A minibinder strand and helix against a universal stress protein

The target is a universal stress protein from the bacterial phylum Chloroflexota, a member of a widespread family associated with survival under stress. Its sequence, which may be one domain of the full protein, is: MKVSSVLVSVSGDSCDEEMVRLACDLLESSRSMIHILYVIEVERGFPVDAEVTPAAAKGEQVLKDMESVARNYKCQMEAKLVQARKAGTAVVQEAVDKGVDAIVVGTSYKRPFGSYSLGESIPYILKNAPCRVIVSRDPAELEQTRLG

The binder is a minibinder of 64 residues, and its starting sequence is: MYIIVYIPTKDEEDAERFANEIYSTLQSIHGGRVKREGVISTENAYIVYFRILDDEEYRRYRRQ

The site on the target has two main parts. One is a strand running from Arg132 to Arg137; the other is a helix that presents Glu18, Arg21, Leu22, Asp25 and Leu26. Met1, Val3, Cys131 and Pro139 lie in nearby loops, and Leu126 comes from a second helix. The binder meets the strand with its own first strand, where Tyr2, Ile4 and Tyr6 form backbone hydrogen bonds with the target's Arg137, Val135 and Val133. Between them, Ile3 packs against Ser136 and Val5 against Ile134. The binder's first helix covers the rest: Phe18 rests on Val3 and Arg132, Ile22 on the target's Leu26, Thr25 on Leu22, Asp25 and Leu26, the binder's Leu26 and Ile29 on Leu22, and His30 hydrogen-bonds to Glu18.

All structures and outcomes described here are computed predictions, not laboratory measurements, and whether any of these designs really binds is unknown. Each trial was compared with the working design, the best found up to that point.

The first trial combined three mutations: phenylalanine in place of Val5, leucine in place of Phe18 and aspartate in place of His30. With them, the predicted hold of the binder on the target loosened greatly, and the working design stayed as it was. Val5 had packed on Ile134, Phe18 on Val3 and Arg132, and His30 had bonded to Glu18. The model could not place the variant reliably, so no new contacts can be described. Aspartate near Glu18 would set two negative charges close together, a likely handicap, but the trial cannot divide the blame.

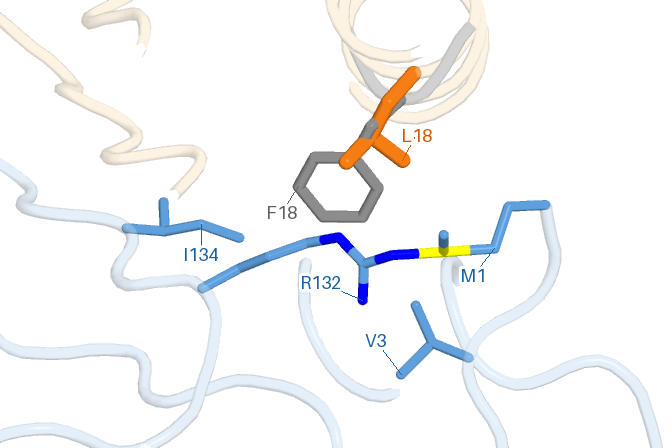
Leucine in place of Phe18, laid onto the earlier design's pose near the target's Met1, Val3, Arg132 and Ile134, with the old side chain gray, the new one orange and the target's residues blue. Only one of the repeated predictions is pictured each time, with dashes for its possible hydrogen bonds; only those that persist from model to model count as bonds in the text.

The second trial put arginine in place of Glu21 and tyrosine in place of His30, both on the helix. Set against the working design, this variant was predicted to be a stronger binder, and it became the new working design. Glu21 had made only slight contact with the target; Arg21 packed against the target's Leu26. Tyr30 kept the hydrogen bond to Glu18 and added packing against it, while the binder's Met1 lost its contact there. The larger aromatic ring probably offered more surface than histidine, though the two mutations were not separated.

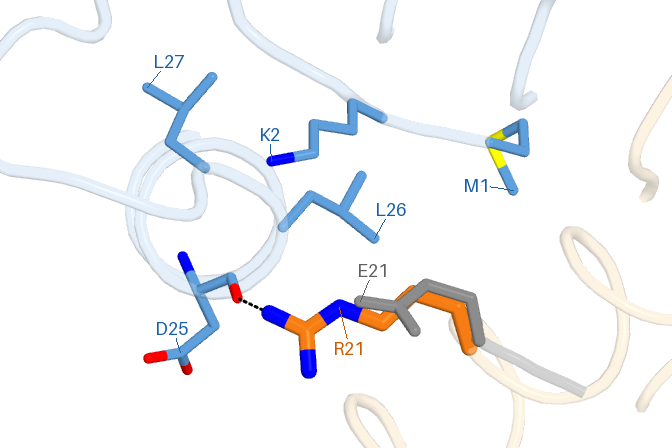
Arginine in place of Glu21, near the target's Met1, Lys2, Asp25, Leu26 and Leu27.

The third trial placed tyrosine at Asp14, near the start of the helix. For this binder the mutation was predicted to hinder binding, and it was not kept. Asp14 had lightly touched the target's Met1 and Arg132. Tyr14 packed on Met1 and hydrogen-bonded to Arg132, while Arg21 lost its packing on the target's Leu26. The new contacts look favorable, so they do not account for the result; losing a negative charge near Arg132 may have contributed.

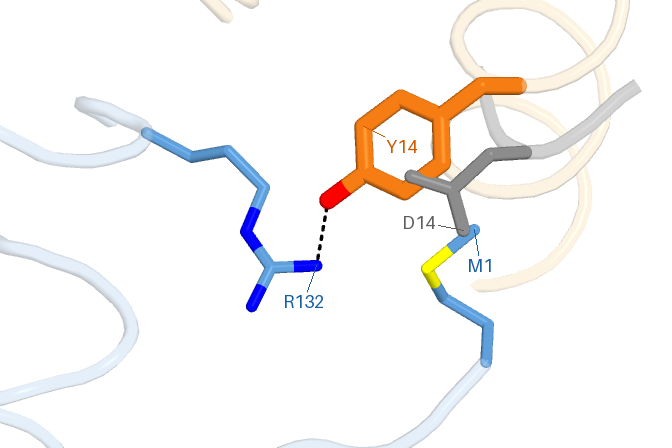
Tyrosine in place of Asp14, beside the target's Met1 and Arg132.

The fourth trial changed two strand positions, with phenylalanine in place of both Tyr2 and Ile4. The hold of the binder on the target was predicted to be about the same, and the working design was left unchanged. Both residues kept their backbone hydrogen bonds, to Arg137 and Val135, and Phe2 also packed on Pro139. Those bonds do not depend directly on side-chain identity, which may be why the pair was tolerated.

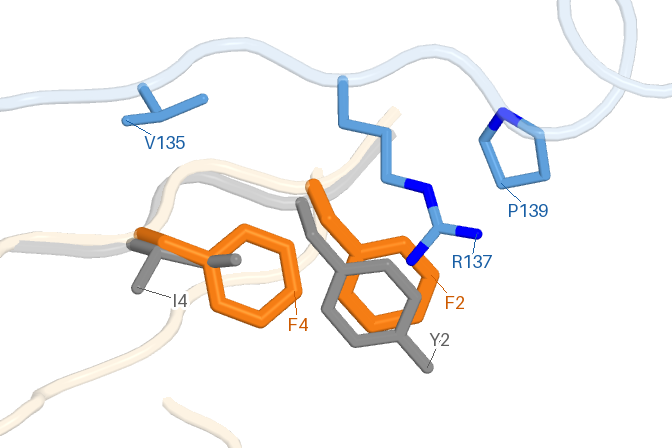
Phenylalanine in place of Tyr2 and of Ile4, near the target's Val135, Arg137 and Pro139.

The fifth trial was a single mutation, alanine in place of Phe18. Set against the working design, the variant was predicted to be a far weaker binder and was dropped. Phe18 had covered Val3 and Arg132 from the helix; with Ala18 the model gave no trustworthy placement. Alanine is much too small to replace the surface of an aromatic ring, which is the likely reason.

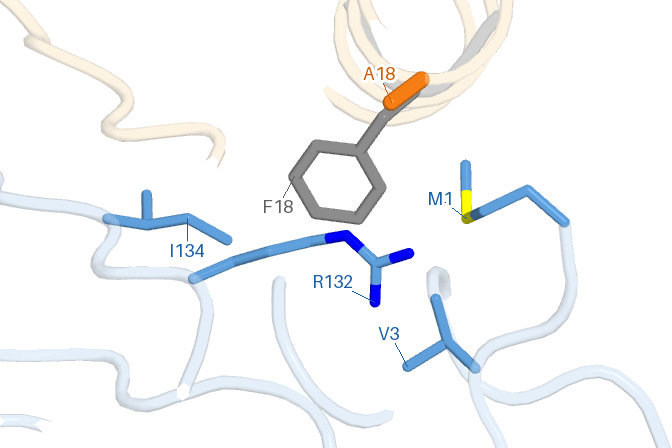
Alanine in place of Phe18, laid onto the earlier design's pose near the target's Met1, Val3, Arg132 and Ile134.

The sixth trial put glutamate in place of Val5, in the middle of the binder's strand. For this binder the mutation was predicted to hinder binding severely, and the working design stood. Val5 had packed on Ile134, and the variant could not be positioned with confidence. A charged side chain is a poor partner for isoleucine, which probably explains the loss.

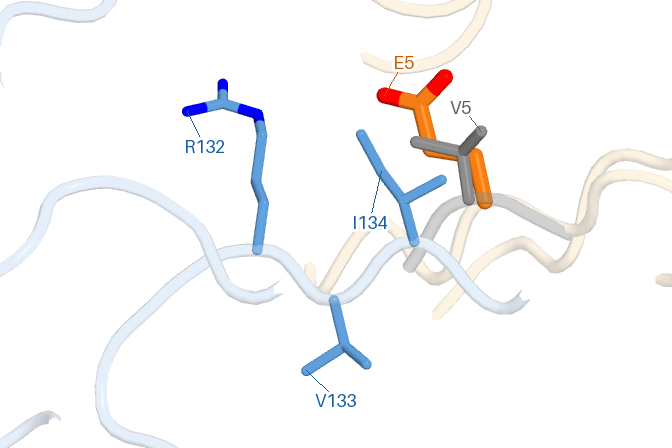
Glutamate in place of Val5, near the target's Arg132, Val133 and Ile134.

The seventh trial returned to the strand with proline in place of Tyr2 and alanine in place of Ile4. The predicted hold on the target loosened, and neither mutation was carried forward. The backbone hydrogen bonds to Arg137 and Val135 survived, and Pro2 packed on Arg137. Elsewhere Ile29 gained a contact with Asp25, but Ile3 lost its packing on Ser136. The smaller side chain at position 4 may have cost something, though proline's share is unknown.

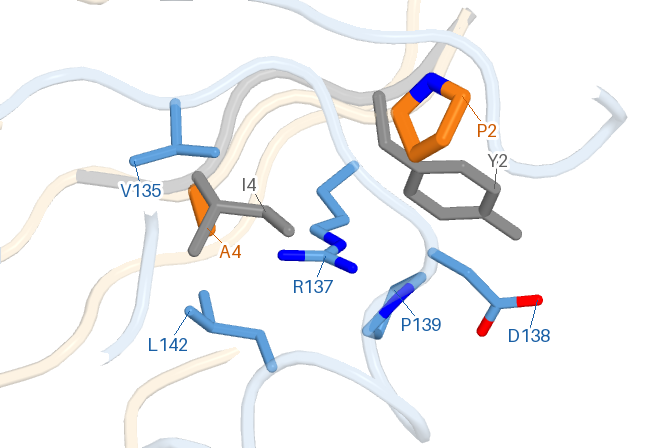
Proline in place of Tyr2 and alanine in place of Ile4, with the old binder laid onto the new pose, near the target's Val135, Arg137, Asp138, Pro139 and Leu142.

The eighth trial made one mutation, methionine in place of Ile4. Set against the working design, the variant was predicted to be a stronger binder, and it took over as the working design. Ile4 had contributed mainly its backbone hydrogen bond to Val135. Met4 kept that bond and packed its side chain on Leu126 and Val135. The likely gain is nonpolar contact with nonpolar neighbors.

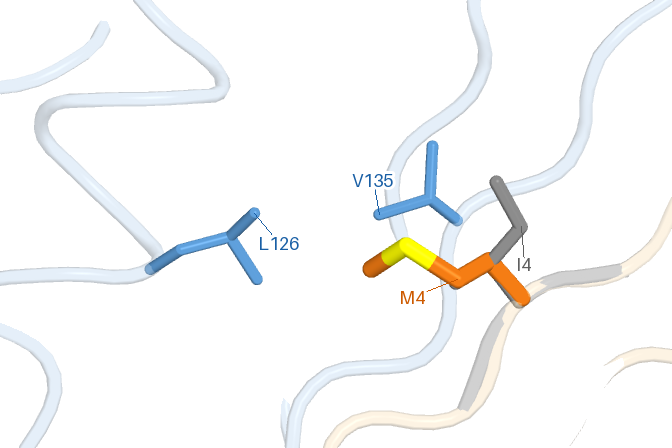
Methionine in place of Ile4, near the target's Leu126 and Val135.

The ninth trial joined valine in place of Ile3, glycine in place of Arg17 and lysine in place of Ile22. For this binder the set was predicted to hinder binding severely, and it was set aside. Ile3 had packed on Ser136 and Ile22 on the target's Leu26, while Arg17 had only grazed Met1. No reliable pose emerged for the variant. Lysine's charge suits a leucine neighbor poorly, and glycine tends to loosen helices; either could be at fault.

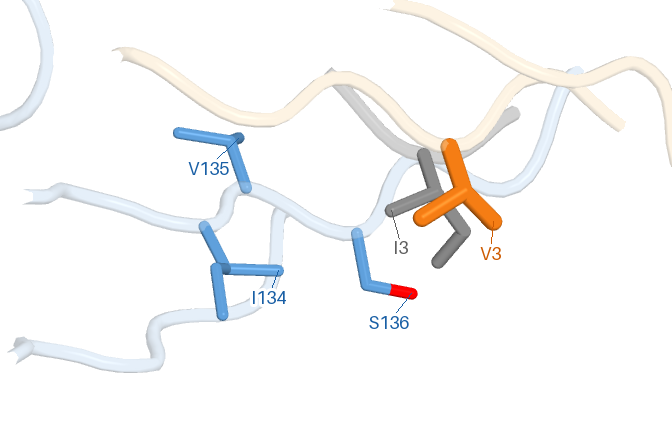
Valine in place of Ile3, laid onto the earlier design's pose near the target's Ile134, Val135 and Ser136.

The tenth trial put alanine in place of Thr25, on the helix. The hold of the binder was predicted to tighten, and the variant became the working design. Thr25 had touched Leu22, Asp25 and Leu26 of the target; Ala25 kept only Asp25. Ile29, however, gained packing on Glu18 and Arg21, while Tyr30 lost its hydrogen bond to Glu18. Perhaps the smaller residue let the helix sit better against its neighbor.

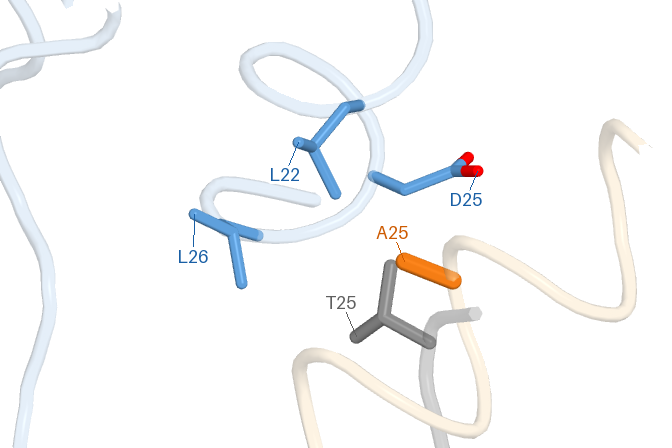
Alanine in place of Thr25, near the target's Leu22, Asp25 and Leu26.

The eleventh trial put isoleucine in place of the binder's Leu26. Set against the working design, the variant was predicted to be a far weaker binder, and it was not adopted. Leu26 had packed on the target's Leu22, which Ile26 hardly reached. Arg21 gained packing on the target's Leu26, but Asp14 lost its contact with Met1. Since the two side chains are equally large and similarly greasy, the difference probably lies in their shape.

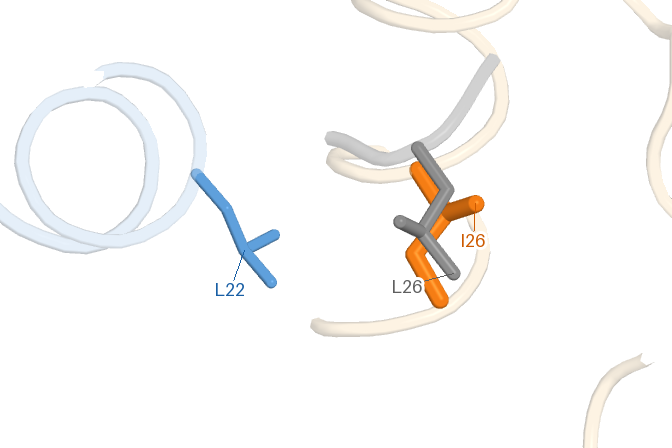
Isoleucine in place of the binder's Leu26, near the target's Leu22.

The twelfth trial combined leucine in place of Met4 with aspartate in place of Pro8. For this binder the pair was predicted to hinder binding, and the working design remained. Leu4 kept the backbone bond to Val135 but packed on Arg137 instead of Leu126 and Val135. Pro8 had packed on Cys131 and Arg132; Asp8 only brushed Arg132. Ile7 gained packing on Arg132 and Asp14 a salt bridge with it, while Asp14 lost Met1 and Phe18 lost Val3. Lost nonpolar contact is the likelier cause, shared between the mutations in unknown proportion.

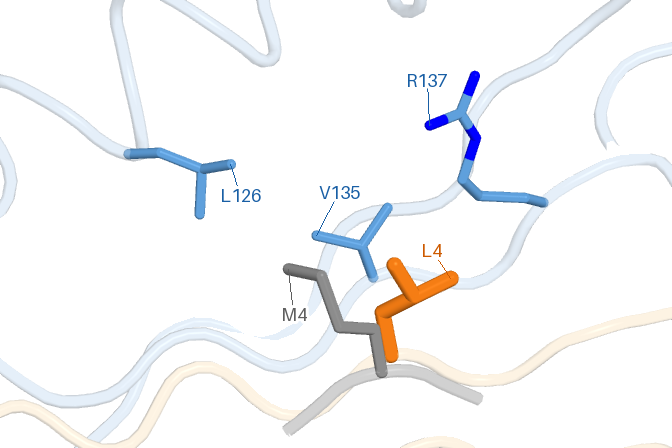
Leucine in place of Met4, near the target's Leu126, Val135 and Arg137.

The thirteenth trial changed three helix positions: tyrosine in place of Arg21, lysine in place of Ala25 and aspartate in place of Ile29. The predicted hold on the target loosened, and the set was discarded. The side chain of Arg21 had hydrogen-bonded to the backbone of Met1 and Leu26; Tyr21 kept only the Leu26 bond and packed on Val3. Lys25 gave up Asp25 but packed on Leu26 and Glu28 and formed a salt bridge with Glu28. Ile29 had covered Glu18, Arg21 and Leu22, whereas Asp29 sat against Asp25. Packing by Ile3 on Ser136, Asp14 on Met1 and Phe18 on Ile134 also disappeared. Repulsion between the two aspartates is a plausible contributor.

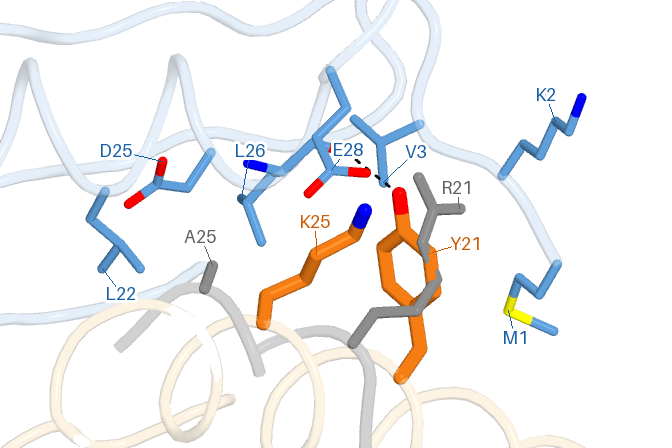
Tyrosine in place of Arg21 and lysine in place of Ala25, near the target's Met1, Lys2, Val3, Leu22, Asp25, Leu26 and Glu28.

The fourteenth trial brought together phenylalanine in place of Met4, tyrosine in place of Asp14 and leucine in place of Phe18. Set against the working design, the variant was predicted to be a far weaker binder, and it went no further. Phe4 kept its backbone bond to Val135 but packed on Arg137, giving up Leu126 and Val135. Tyr14 packed on Met1 and hydrogen-bonded to Arg132. Leu18 held Met1 and Arg132 but lost Val3 and Ile134. The reduced nonpolar contact probably mattered, without showing which mutation cost most.

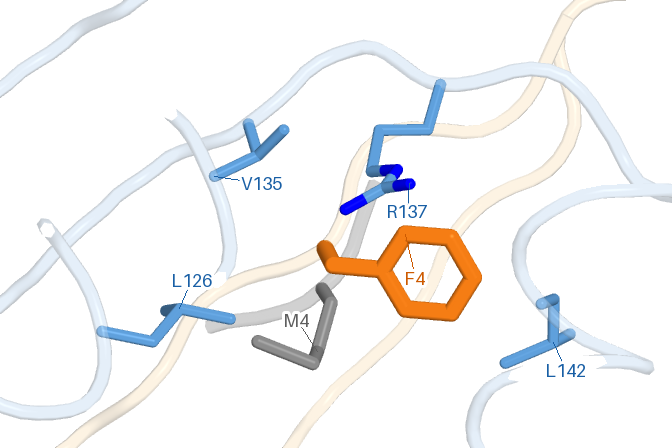
Phenylalanine in place of Met4, near the target's Leu126, Val135, Arg137 and Leu142.

The fifteenth trial put histidine in place of Tyr2, valine in place of Ile22 and arginine in place of Ser28. For this binder the combination was predicted to help binding, and it became the working design. His2 kept the backbone bond to Arg137 and packed on Pro139. Val22 made only light contact where Ile22 had packed on Leu26 and Ile134. Ser28 had done little; Arg28 packed on Asp25 and formed a salt bridge with it. Arg21 regained packing on the target's Leu26, and Asp14 lost Met1. The new pairing of opposite charges is the most evident gain, but the mutations were not tested apart.

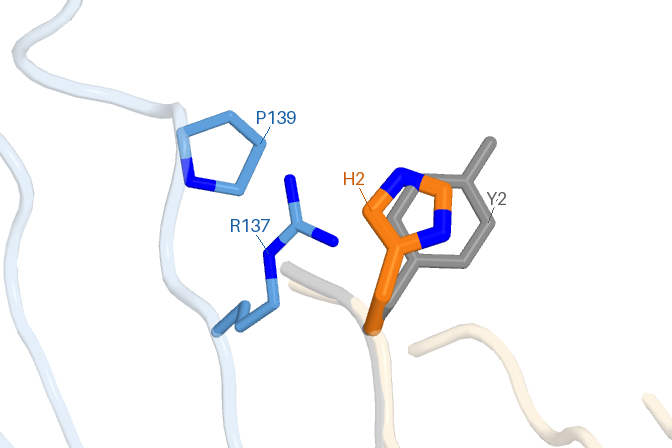
Histidine in place of Tyr2, near the target's Arg137 and Pro139.

The sixteenth trial put tryptophan in place of Tyr30. The hold of the binder on the target was predicted to be about the same, and the working design kept its tyrosine. Both side chains packed on Glu18, so one large aromatic ring seems to serve much as the other does.

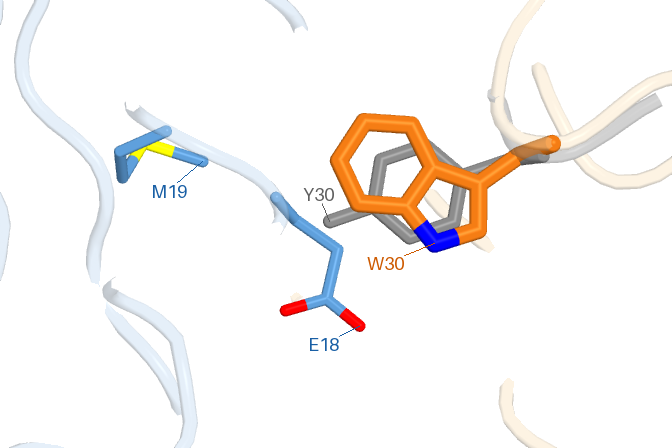
Tryptophan in place of Tyr30, near the target's Glu18 and Met19.

The best design overall was therefore the one reached in the fifteenth trial, predicted to bind far better than the starting design. It carries His2, Met4, Arg21, Val22, Ala25, Arg28 and Tyr30, and its sequence is: MHIMVYIPTKDEEDAERFANRVYSALQRIYGGRVKREGVISTENAYIVYFRILDDEEYRRYRRQ

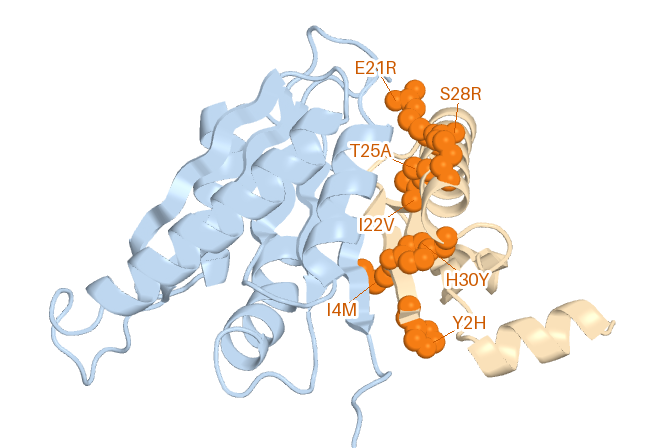
The whole final complex, with the target pale blue, the binder pale orange and the side chains that differ from the start shown as orange spheres.

What this target wants, as far as the predictions show, is a strand paired along residues 133 to 137 and a helix with a nonpolar face. On the strand, they favor a small nonpolar residue at position 5, facing Ile134; glutamate there was severely unfavorable by itself. Position 4 favors methionine, which reaches Leu126 and Val135. Its replacements by leucine and phenylalanine fared worse, though only alongside other mutations. Position 2 appears more tolerant, provided the backbone bond to Arg137 remains, with proline a doubtful choice.

On the helix, position 18 favors phenylalanine: alanine alone was very costly, and leucine appeared only in sets that did badly. Position 26 favors leucine over isoleucine, against the target's Leu22. Position 25 favors alanine over threonine. Position 14 favors aspartate over tyrosine, for reasons the contacts leave unclear. Position 30 accepts tyrosine or tryptophan beside Glu18. Arginine at positions 21 and 28 looks promising near the target's Leu26 and Asp25, but each arrived with other mutations. The predictions also advise caution with negative charge near Glu18 and Asp25, with lysine at position 22, and with aspartate in place of Pro8, though none of these was tested alone.